# Substitutions in a minibinder against a bacterial MEKHLA domain-containing protein

The target is a bacterial MEKHLA domain-containing protein.

Target sequence: MNLASFPWLEAEIIRHSLRLIKSYQHWTGKPLTGDAPSPAEIAHDLFHASFVLLSHGTETDPVLNYGNQPALDLWETTWPELTAMPSRLTAEPHERQSRTQLLHQAAQQHYIQNYQGIRISTTGRRFRISNAEIWDIWDEQEQKCGQAAKFSHWEWL

Starting binder sequence: MSKEERNAEFIKELLKIVADGLKEGKTAEEIIRELMDYAEEKGNLRVFLAVILGIIKIIEENQ

Folding the sequences together gives this model.
């Protein structure tokens, strides 16, 4: 079933939501969301959180595989468009080298925080993010399956 | 009315929305939107989320 307006109800996205939360707790010791009792409620709360959340996989030139509602709003896009987009396109060309170095550092450390950078929406609007966190996503076998980024503060430029 | 009775009536109304939507040829996305709108209107999102995965299976089996 394809639920483009409700991606957080898809079974694979619920599974990914649980991975995001568990991995964040693992690296930081902090909860990513509150204590909802069911997988659907957990995925709902993550998708509608007050912070921006994105993730991509481990393939070469990774494609985005998750963005919550604040991420979709900020990048001015839809779930189908976002999850077809290479994650490098979230940054304008001259920022991509700096972003690549950041993600390499994050991969070595498994978690970084206090990142600041410039990103660009799908309509070309630039914005500055601050206090961003990046962490390794682990699957159920504790194998890295992606990277996630979270931030609560941005401003349009 | 007890909380259990209110929850049972709410779930019964959700299943009616599903049945009517299937009869009218609505898509799964359309039916789920109506369910979510109804749950929000009734202030009962938590009960909706507790049962929605089962409801999705029902919709899948009837398309």
């Amino acid at each position: 079933m394809n639920l483009a307006s409700f991606p957080w109800l898809e079974a694979e996205i619920i599974r990914h939501s649980l991975r995001l939360i568990k991995s964040y707790q693992h690296w930081t010791g902090k909860p990513l969301t509150g204590d909802a009792p069911s997988p659907a409620e957990i995925a709902h709360d993550l998708f509608h959180a007050s912070f921006v959340l994105l993730s991509h996989g481990t393939e070469t030139d990774p494609v985005l595989n998750y963005g919550n509602q604040p991420a979709l709003d900020l990048w001015e896009t839809t779930w189908p468009e976002l999850t077809a987009m290479p994650s490098r396109l979230t940054a304008e060309p001259h920022e991509r080298q700096s972003r690549t170095q950041l993600l390499h550092q994050a991969a070595q450390q498994h978690y970084i925080q206090n990142y600041q950078g410039i990103r660009i929406s799908t309509t070309g609007r630039r914005f500055r993010i601050s206090n961003a966190e990046i962490w390794d996503i682990w699957d159920e076998q504790e194998q890295k399956c992606g990277q996630a980024a979270k931030f609560s503060h941005w401003e349009w430029l | 009315m007890s909380k259990e009775e209110r929850n049972a009536e709410f779930i019964k109304e959700l299943l009616k929305i599903v049945a009517d939507g299937l009869k009218e040829g609505k898509t799964a996305e359309e039916i789920i939107r109506e369910l979510m709108d109804y749950a929000e209107e009734k202030g009962n999102l938590r009960v909706f989320l507790a049962v929605i995965l089962g409801i999705i299976k029902i919709i899948e089996e009837n398309q």

All structures and binding changes described here come from a computational prediction of each variant's interface, and none has been measured.

## Helix 3 and the neighbouring face of helix 2

The first trial puts phenylalanine in place of Leu53, on the binder's helix 3, and is predicted to be deleterious relative to the starting design. The ring lies against target Ile14 and Ala40, just as the leucine does, but binder Ile56 loses its contact with target Leu9. The extra bulk probably disturbs the packing one turn along the helix. The starting design remains the parent, the best design so far, on which each trial is built and against which it is judged.

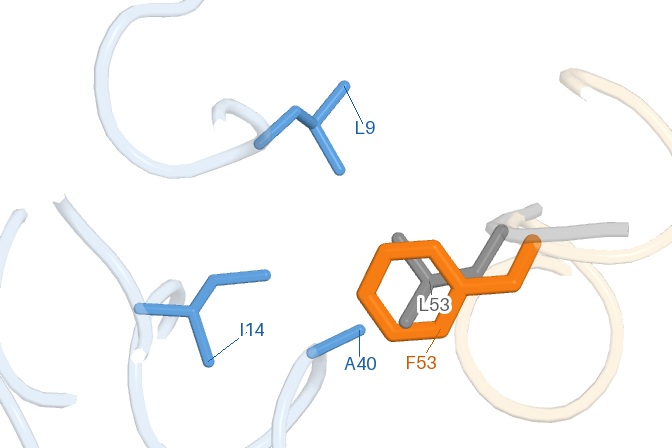
Phenylalanine (orange) in place of binder Leu53 (gray), with target Leu9, Ile14 and Ala40 in blue. In every panel, a dashed line is a polar contact in that particular model; the text follows the consensus of the predictions, so the two can differ.

With phenylalanine in place of Asn62, near the end of helix 3, the design is predicted to bind far worse. The asparagine has no consistent contact with the target, yet the variant cannot be placed on the target reliably. The contacts do not explain this loss.

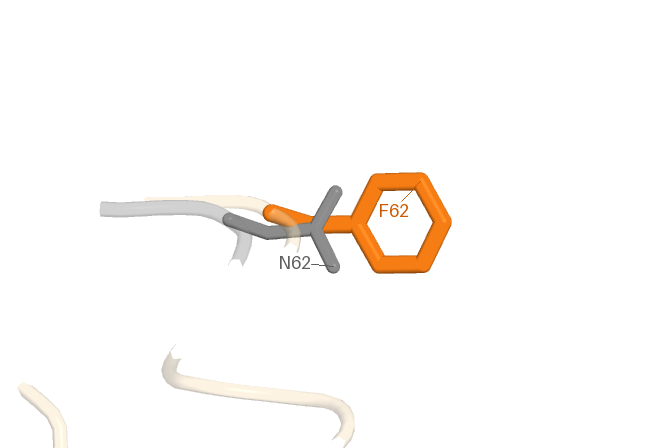
Phenylalanine in place of binder Asn62, overlaid on the parent's pose, with no target residue near enough to draw.

Glutamine in place of Arg33, on helix 2, is predicted to be severely damaging. The arginine hydrogen-bonds to target Ser5 and rests against target Phe6, while the variant has no trustworthy binding mode. Glutamine can also form hydrogen bonds, so what it lacks may be arginine's reach or positive charge.

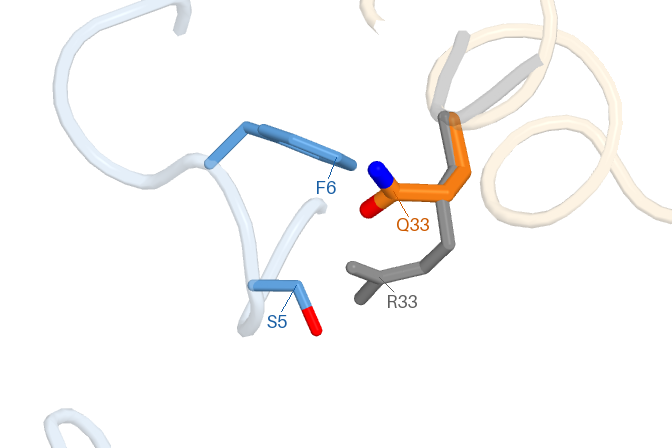
Glutamine in place of binder Arg33, overlaid on the parent's pose beside target Ser5 and Phe6.

Serine in place of Glu60, on helix 3, is predicted to be neutral. The glutamate leans on target Met1, which the shorter serine only grazes. Neither the charge nor the full length of this side chain seems essential, but with nothing gained the parent keeps Glu60.

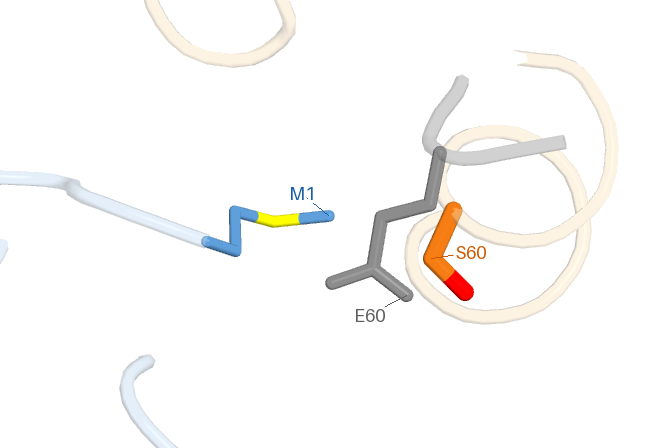
Serine in place of binder Glu60, beside target Met1.

The next trial, serine in place of Ala50 on helix 3, is predicted to be beneficial. The alanine makes no persistent contact, whereas the serine just reaches target Ser38, in a loop leading into a helix. A small hydroxyl may suit that polar edge, although so light a contact is a thin explanation. Ser50 is carried forward in the new parent.

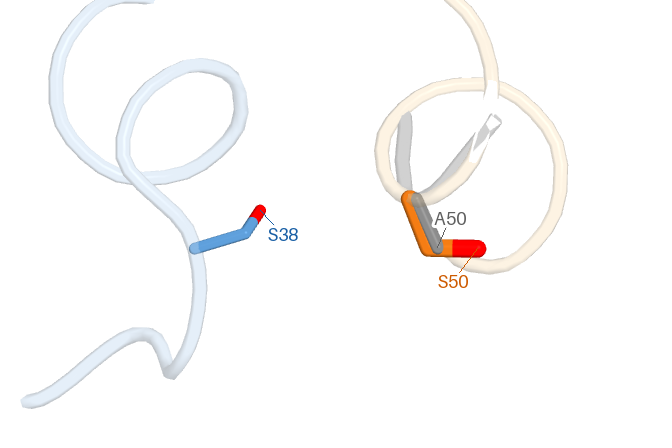
Serine in place of binder Ala50, near target Ser38.

Alanine in place of Glu60 is predicted to be deleterious. Like serine, it retains only a trace of the glutamate's contact with target Met1, so the contacts do not tell the two substitutions apart. This position may prefer a polar side chain, though the two trials also have different parents.

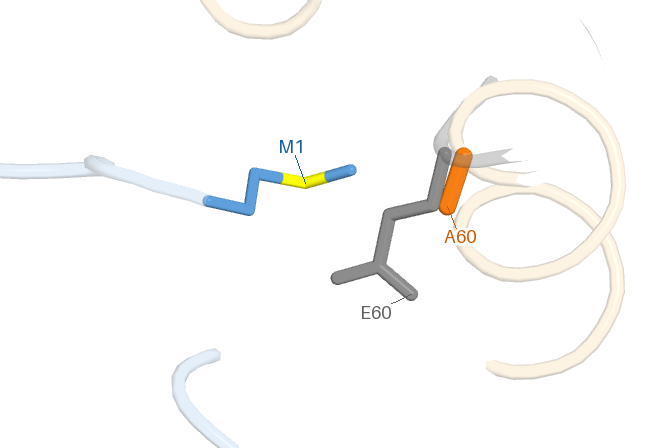
Alanine in place of binder Glu60, with target Met1.

## Around target Trp8 and Glu41

A binder with asparagine in place of Arg46, on helix 3, is predicted to bind worse. In the parent, the arginine lies along target Glu41 and forms salt bridges with both Glu41 and Asp45 on the same target helix. Asparagine, short and uncharged, merely brushes Glu41, and the lost charge pairing is the likely cost.

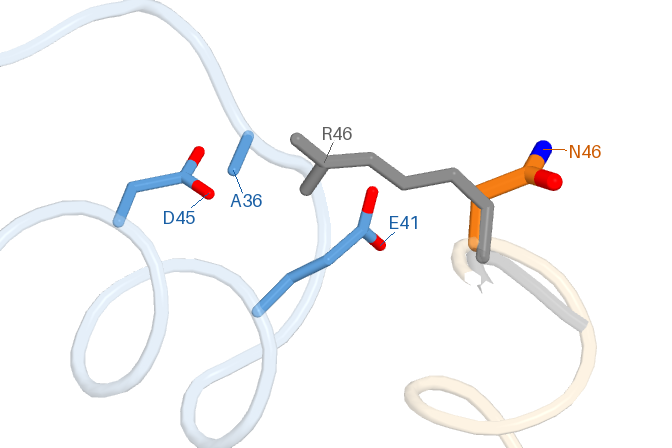
Asparagine in place of binder Arg46, with target Ala36, Glu41 and Asp45.

On helix 2, glutamine in place of Met36 is predicted to be damaging. The methionine fits against the rings of target Phe6 and Trp8, and the glutamine hardly engages either. The two side chains are similar in length, which suggests that a polar amide is a poor replacement for a flexible, nonpolar thioether on this aromatic surface.

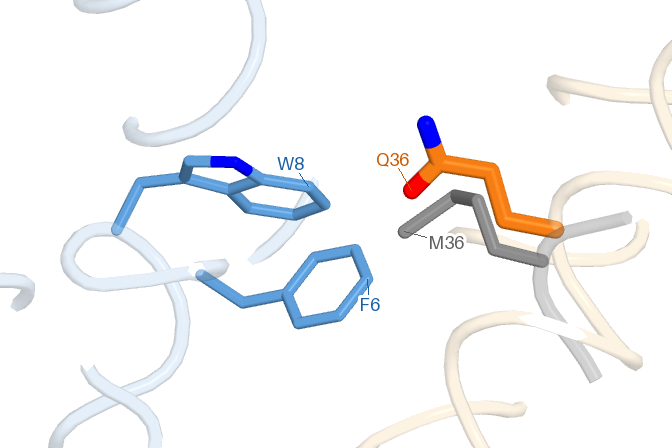
Glutamine in place of binder Met36, next to target Phe6 and Trp8.

Arginine in place of Leu49, on helix 3, is predicted to be strongly deleterious. The leucine sits among target Trp8, Glu41 and His44, and with arginine there no dependable complex emerges. Despite the nearby acid, this looks like a closely fitted site that needs leucine's shape and nonpolar surface.

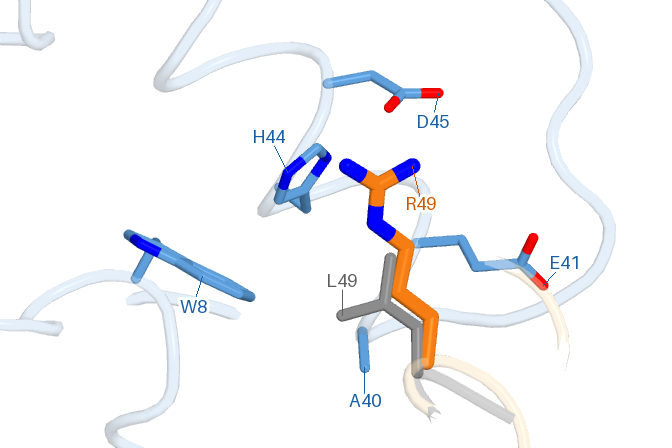
Arginine in place of binder Leu49, overlaid on the parent's pose among target Trp8, Ala40, Glu41, His44 and Asp45.

## The target's N-terminal loop and the helices beside it

Aspartate in place of Glu29, on helix 2, is predicted to be advantageous. The glutamate rests against target Ser5 and hydrogen-bonds to its side chain and backbone. Aspartate keeps these interactions and adds a hydrogen bond to the backbone of target Ala4. Being a methylene shorter, it probably presents its carboxylate to the loop's backbone amides with better geometry and less flexibility. Asp29 joins Ser50 in the parent.

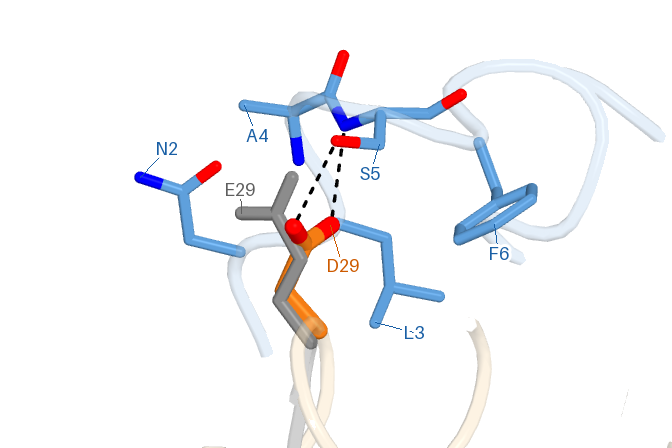
Aspartate in place of binder Glu29, along target Asn2, Leu3, Ala4, Ser5 and Phe6.

With valine in place of Ile52, on helix 3, the design is predicted to bind better. Both side chains meet target Leu9, and elsewhere binder Ile32 gives up its contact with target Leu3. The smaller residue might let the surfaces settle together more comfortably, but the contacts alone do not account for the gain. The parent now carries Asp29, Ser50 and Val52.

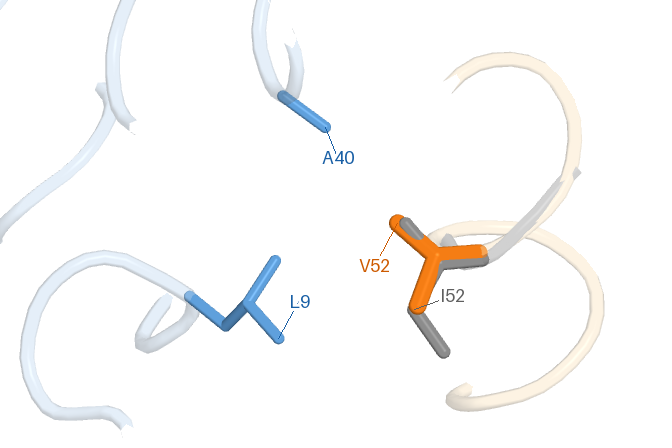
Valine in place of binder Ile52, with target Leu9 and Ala40.

Valine in place of Arg33 is predicted to be highly damaging. The parent's arginine still hydrogen-bonds to target Ser5 and lies on Phe6, while the variant finds no convincing position on the target. A short, branched side chain presumably cannot span the gap to the loop, and it removes the charge as well.

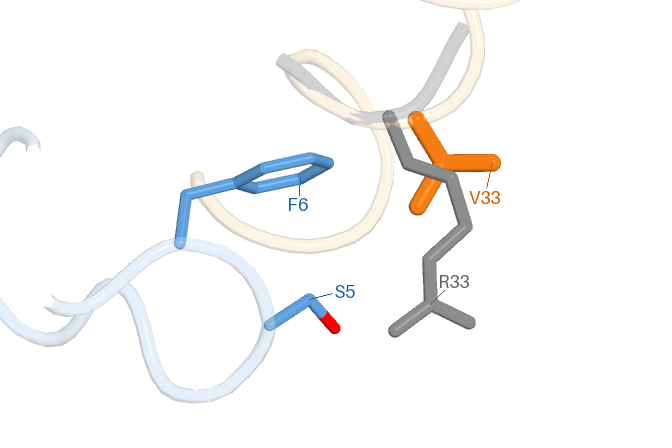
Valine in place of binder Arg33, overlaid on the parent's pose with target Ser5 and Phe6.

Putting isoleucine in place of Leu49 gives a design predicted to bind far worse. The isoleucine keeps the contacts with target Trp8, Glu41 and His44 and even adds Ala40, so no missing partner explains the drop. Branching next to the backbone may make for a strained fit. Together with the arginine result, this suggests that shape matters here and hydrophobicity alone is not enough.

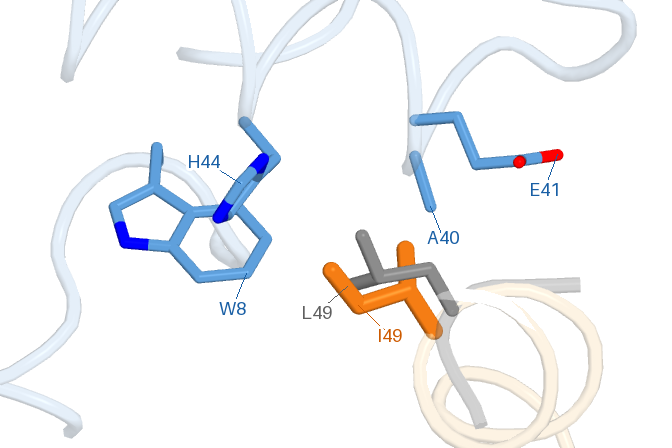
Isoleucine in place of binder Leu49, among target Trp8, Ala40, Glu41 and His44.

Leucine in place of Ile32, on helix 2, is predicted to be markedly deleterious. The isoleucine presses against target Phe6, whereas the leucine holds no stable contact with the target, and binder Asp29 also comes away from target Leu3. Moving the branch point seems to upset the way this stretch of helix 2 meets the loop.

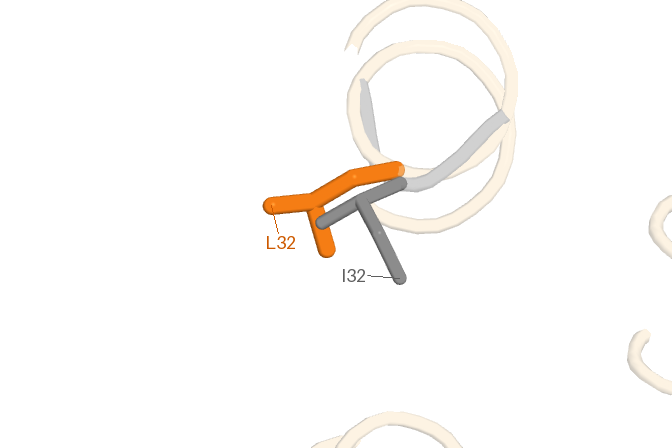
Leucine in place of binder Ile32, with the parent overlaid on the variant's pose and no target residue near enough to draw.

## Around target Met1 and Phe6

Tyrosine in place of Ile59, toward the end of helix 3, is predicted to be severely damaging. In the parent, the isoleucine contacts target Met1, but the variant's placement is too uncertain to assign contacts. A large ring with a polar tip may not fit where a compact aliphatic group meets the methionine.

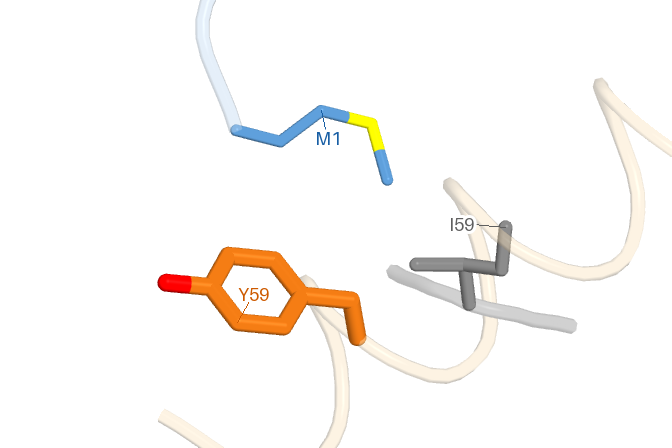
Tyrosine in place of binder Ile59, beside target Met1.

Lysine in place of Arg33 is predicted to be tolerated, with essentially no change. It stays against target Phe6 but gives up the hydrogen bond to Ser5, so that bond appears dispensable. What lysine shares with arginine, and glutamine and valine lack, is a long aliphatic stem ending in a positive charge. The parent retains Arg33.

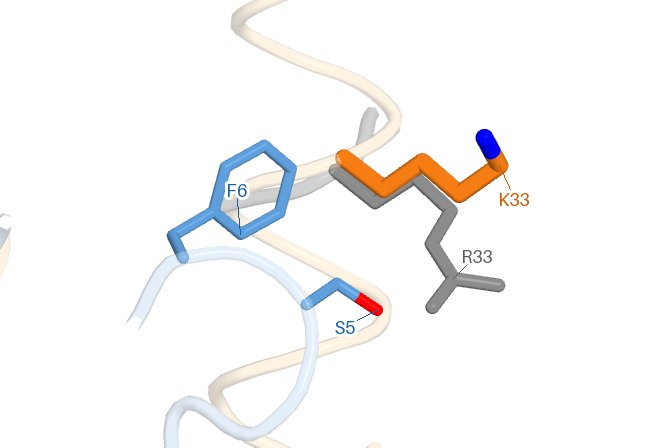
Lysine in place of binder Arg33, next to target Ser5 and Phe6.

The variant with valine in place of Met36 is predicted to bind worse. Valine still meets target Phe6 but loses Trp8. Read alongside the glutamine trial, this suggests that the position needs both nonpolar character and enough length to cover both rings.

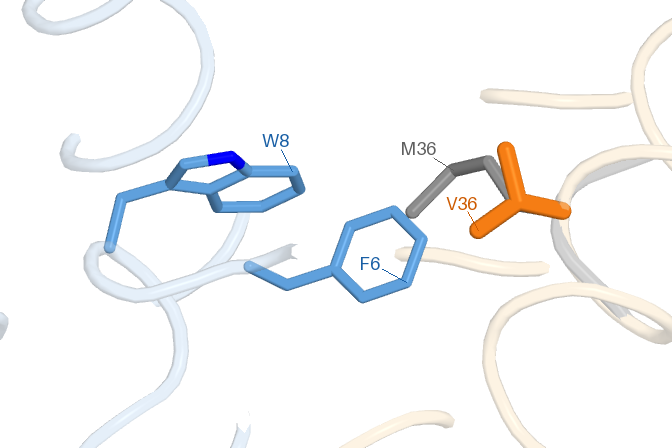
Valine in place of binder Met36, with target Phe6 and Trp8.

Leucine in place of Arg33 is predicted to be strongly deleterious. Where the arginine engages target Ser5 and Phe6, the leucine variant yields no reliable arrangement of the two proteins. Offering Phe6 a hydrophobic neighbour is apparently insufficient. All the substitutions here point to length, positive charge or both, without separating them.

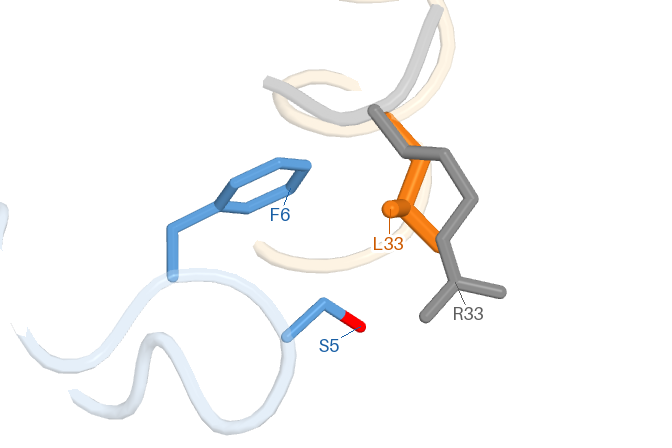
Leucine in place of binder Arg33, overlaid on the parent's pose near target Ser5 and Phe6.

Valine in place of Ile56, on helix 3, is predicted to be damaging. The isoleucine bridges target Met1 and Leu9, while valine reaches only Met1. The same trimming at binder position 52 preserves the contact with Leu9, which may be why the two positions respond differently. Ile56 stays.

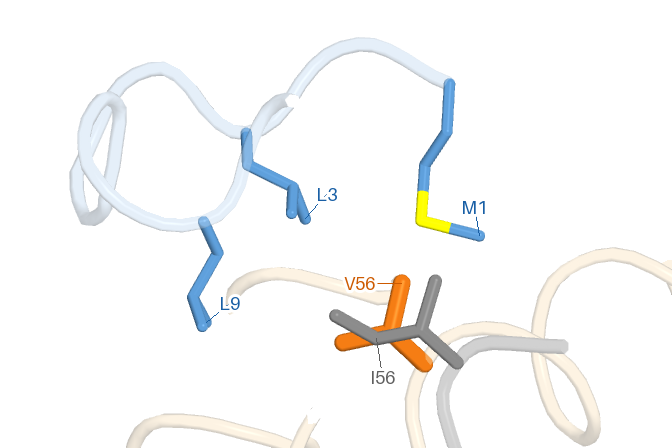
Valine in place of binder Ile56, with target Met1, Leu3 and Leu9.

## The interface as a whole

The best design has aspartate in place of Glu29, serine in place of Ala50 and valine in place of Ile52. It is predicted to bind far better than the starting design, and its interface is modelled with confidence.

Final binder sequence: MSKEERNAEFIKELLKIVADGLKEGKTADEIIRELMDYAEEKGNLRVFLSVVLGIIKIIEENQ

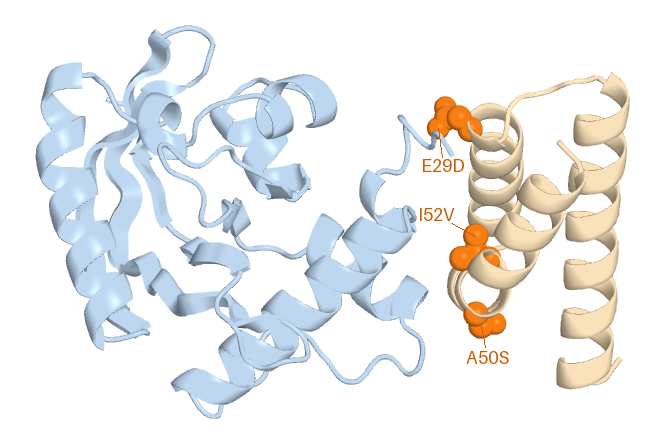
The final complex, with the target in pale blue, the binder in pale orange and the substituted side chains Asp29, Ser50 and Val52 as orange spheres.

On binder helix 2, the predictions favor a close match to the target's N-terminal segment. That means a short carboxylate at position 29 for the backbone of target Ala4 and Ser5, isoleucine at 32 against Phe6, a long, positively charged residue at 33 along the same ring, and methionine at 36 across Phe6 and Trp8.

On helix 3, they favor arginine at 46 opposite target Glu41 and Asp45, and leucine at 49 among Trp8, Glu41 and His44. The neighbouring aliphatic residues need to be sized to their sites: valine at 52 for target Leu9, leucine at 53 for Ile14 and Ala40, isoleucine at 56 for Met1 and Leu9, and isoleucine at 59 for Met1. At the edges, serine is preferred to alanine at 50, and a polar residue seems to suit 60.

The predictions argue against aromatic rings at binder positions 53, 59 and 62, shorter uncharged residues at 33 and 46, polar or charged groups at 36 and 49, and shortening 36 or 56. Even exchanging leucine and isoleucine at 32 or 49 carries a large predicted cost, so this target appears to select for side-chain shape as well as chemistry.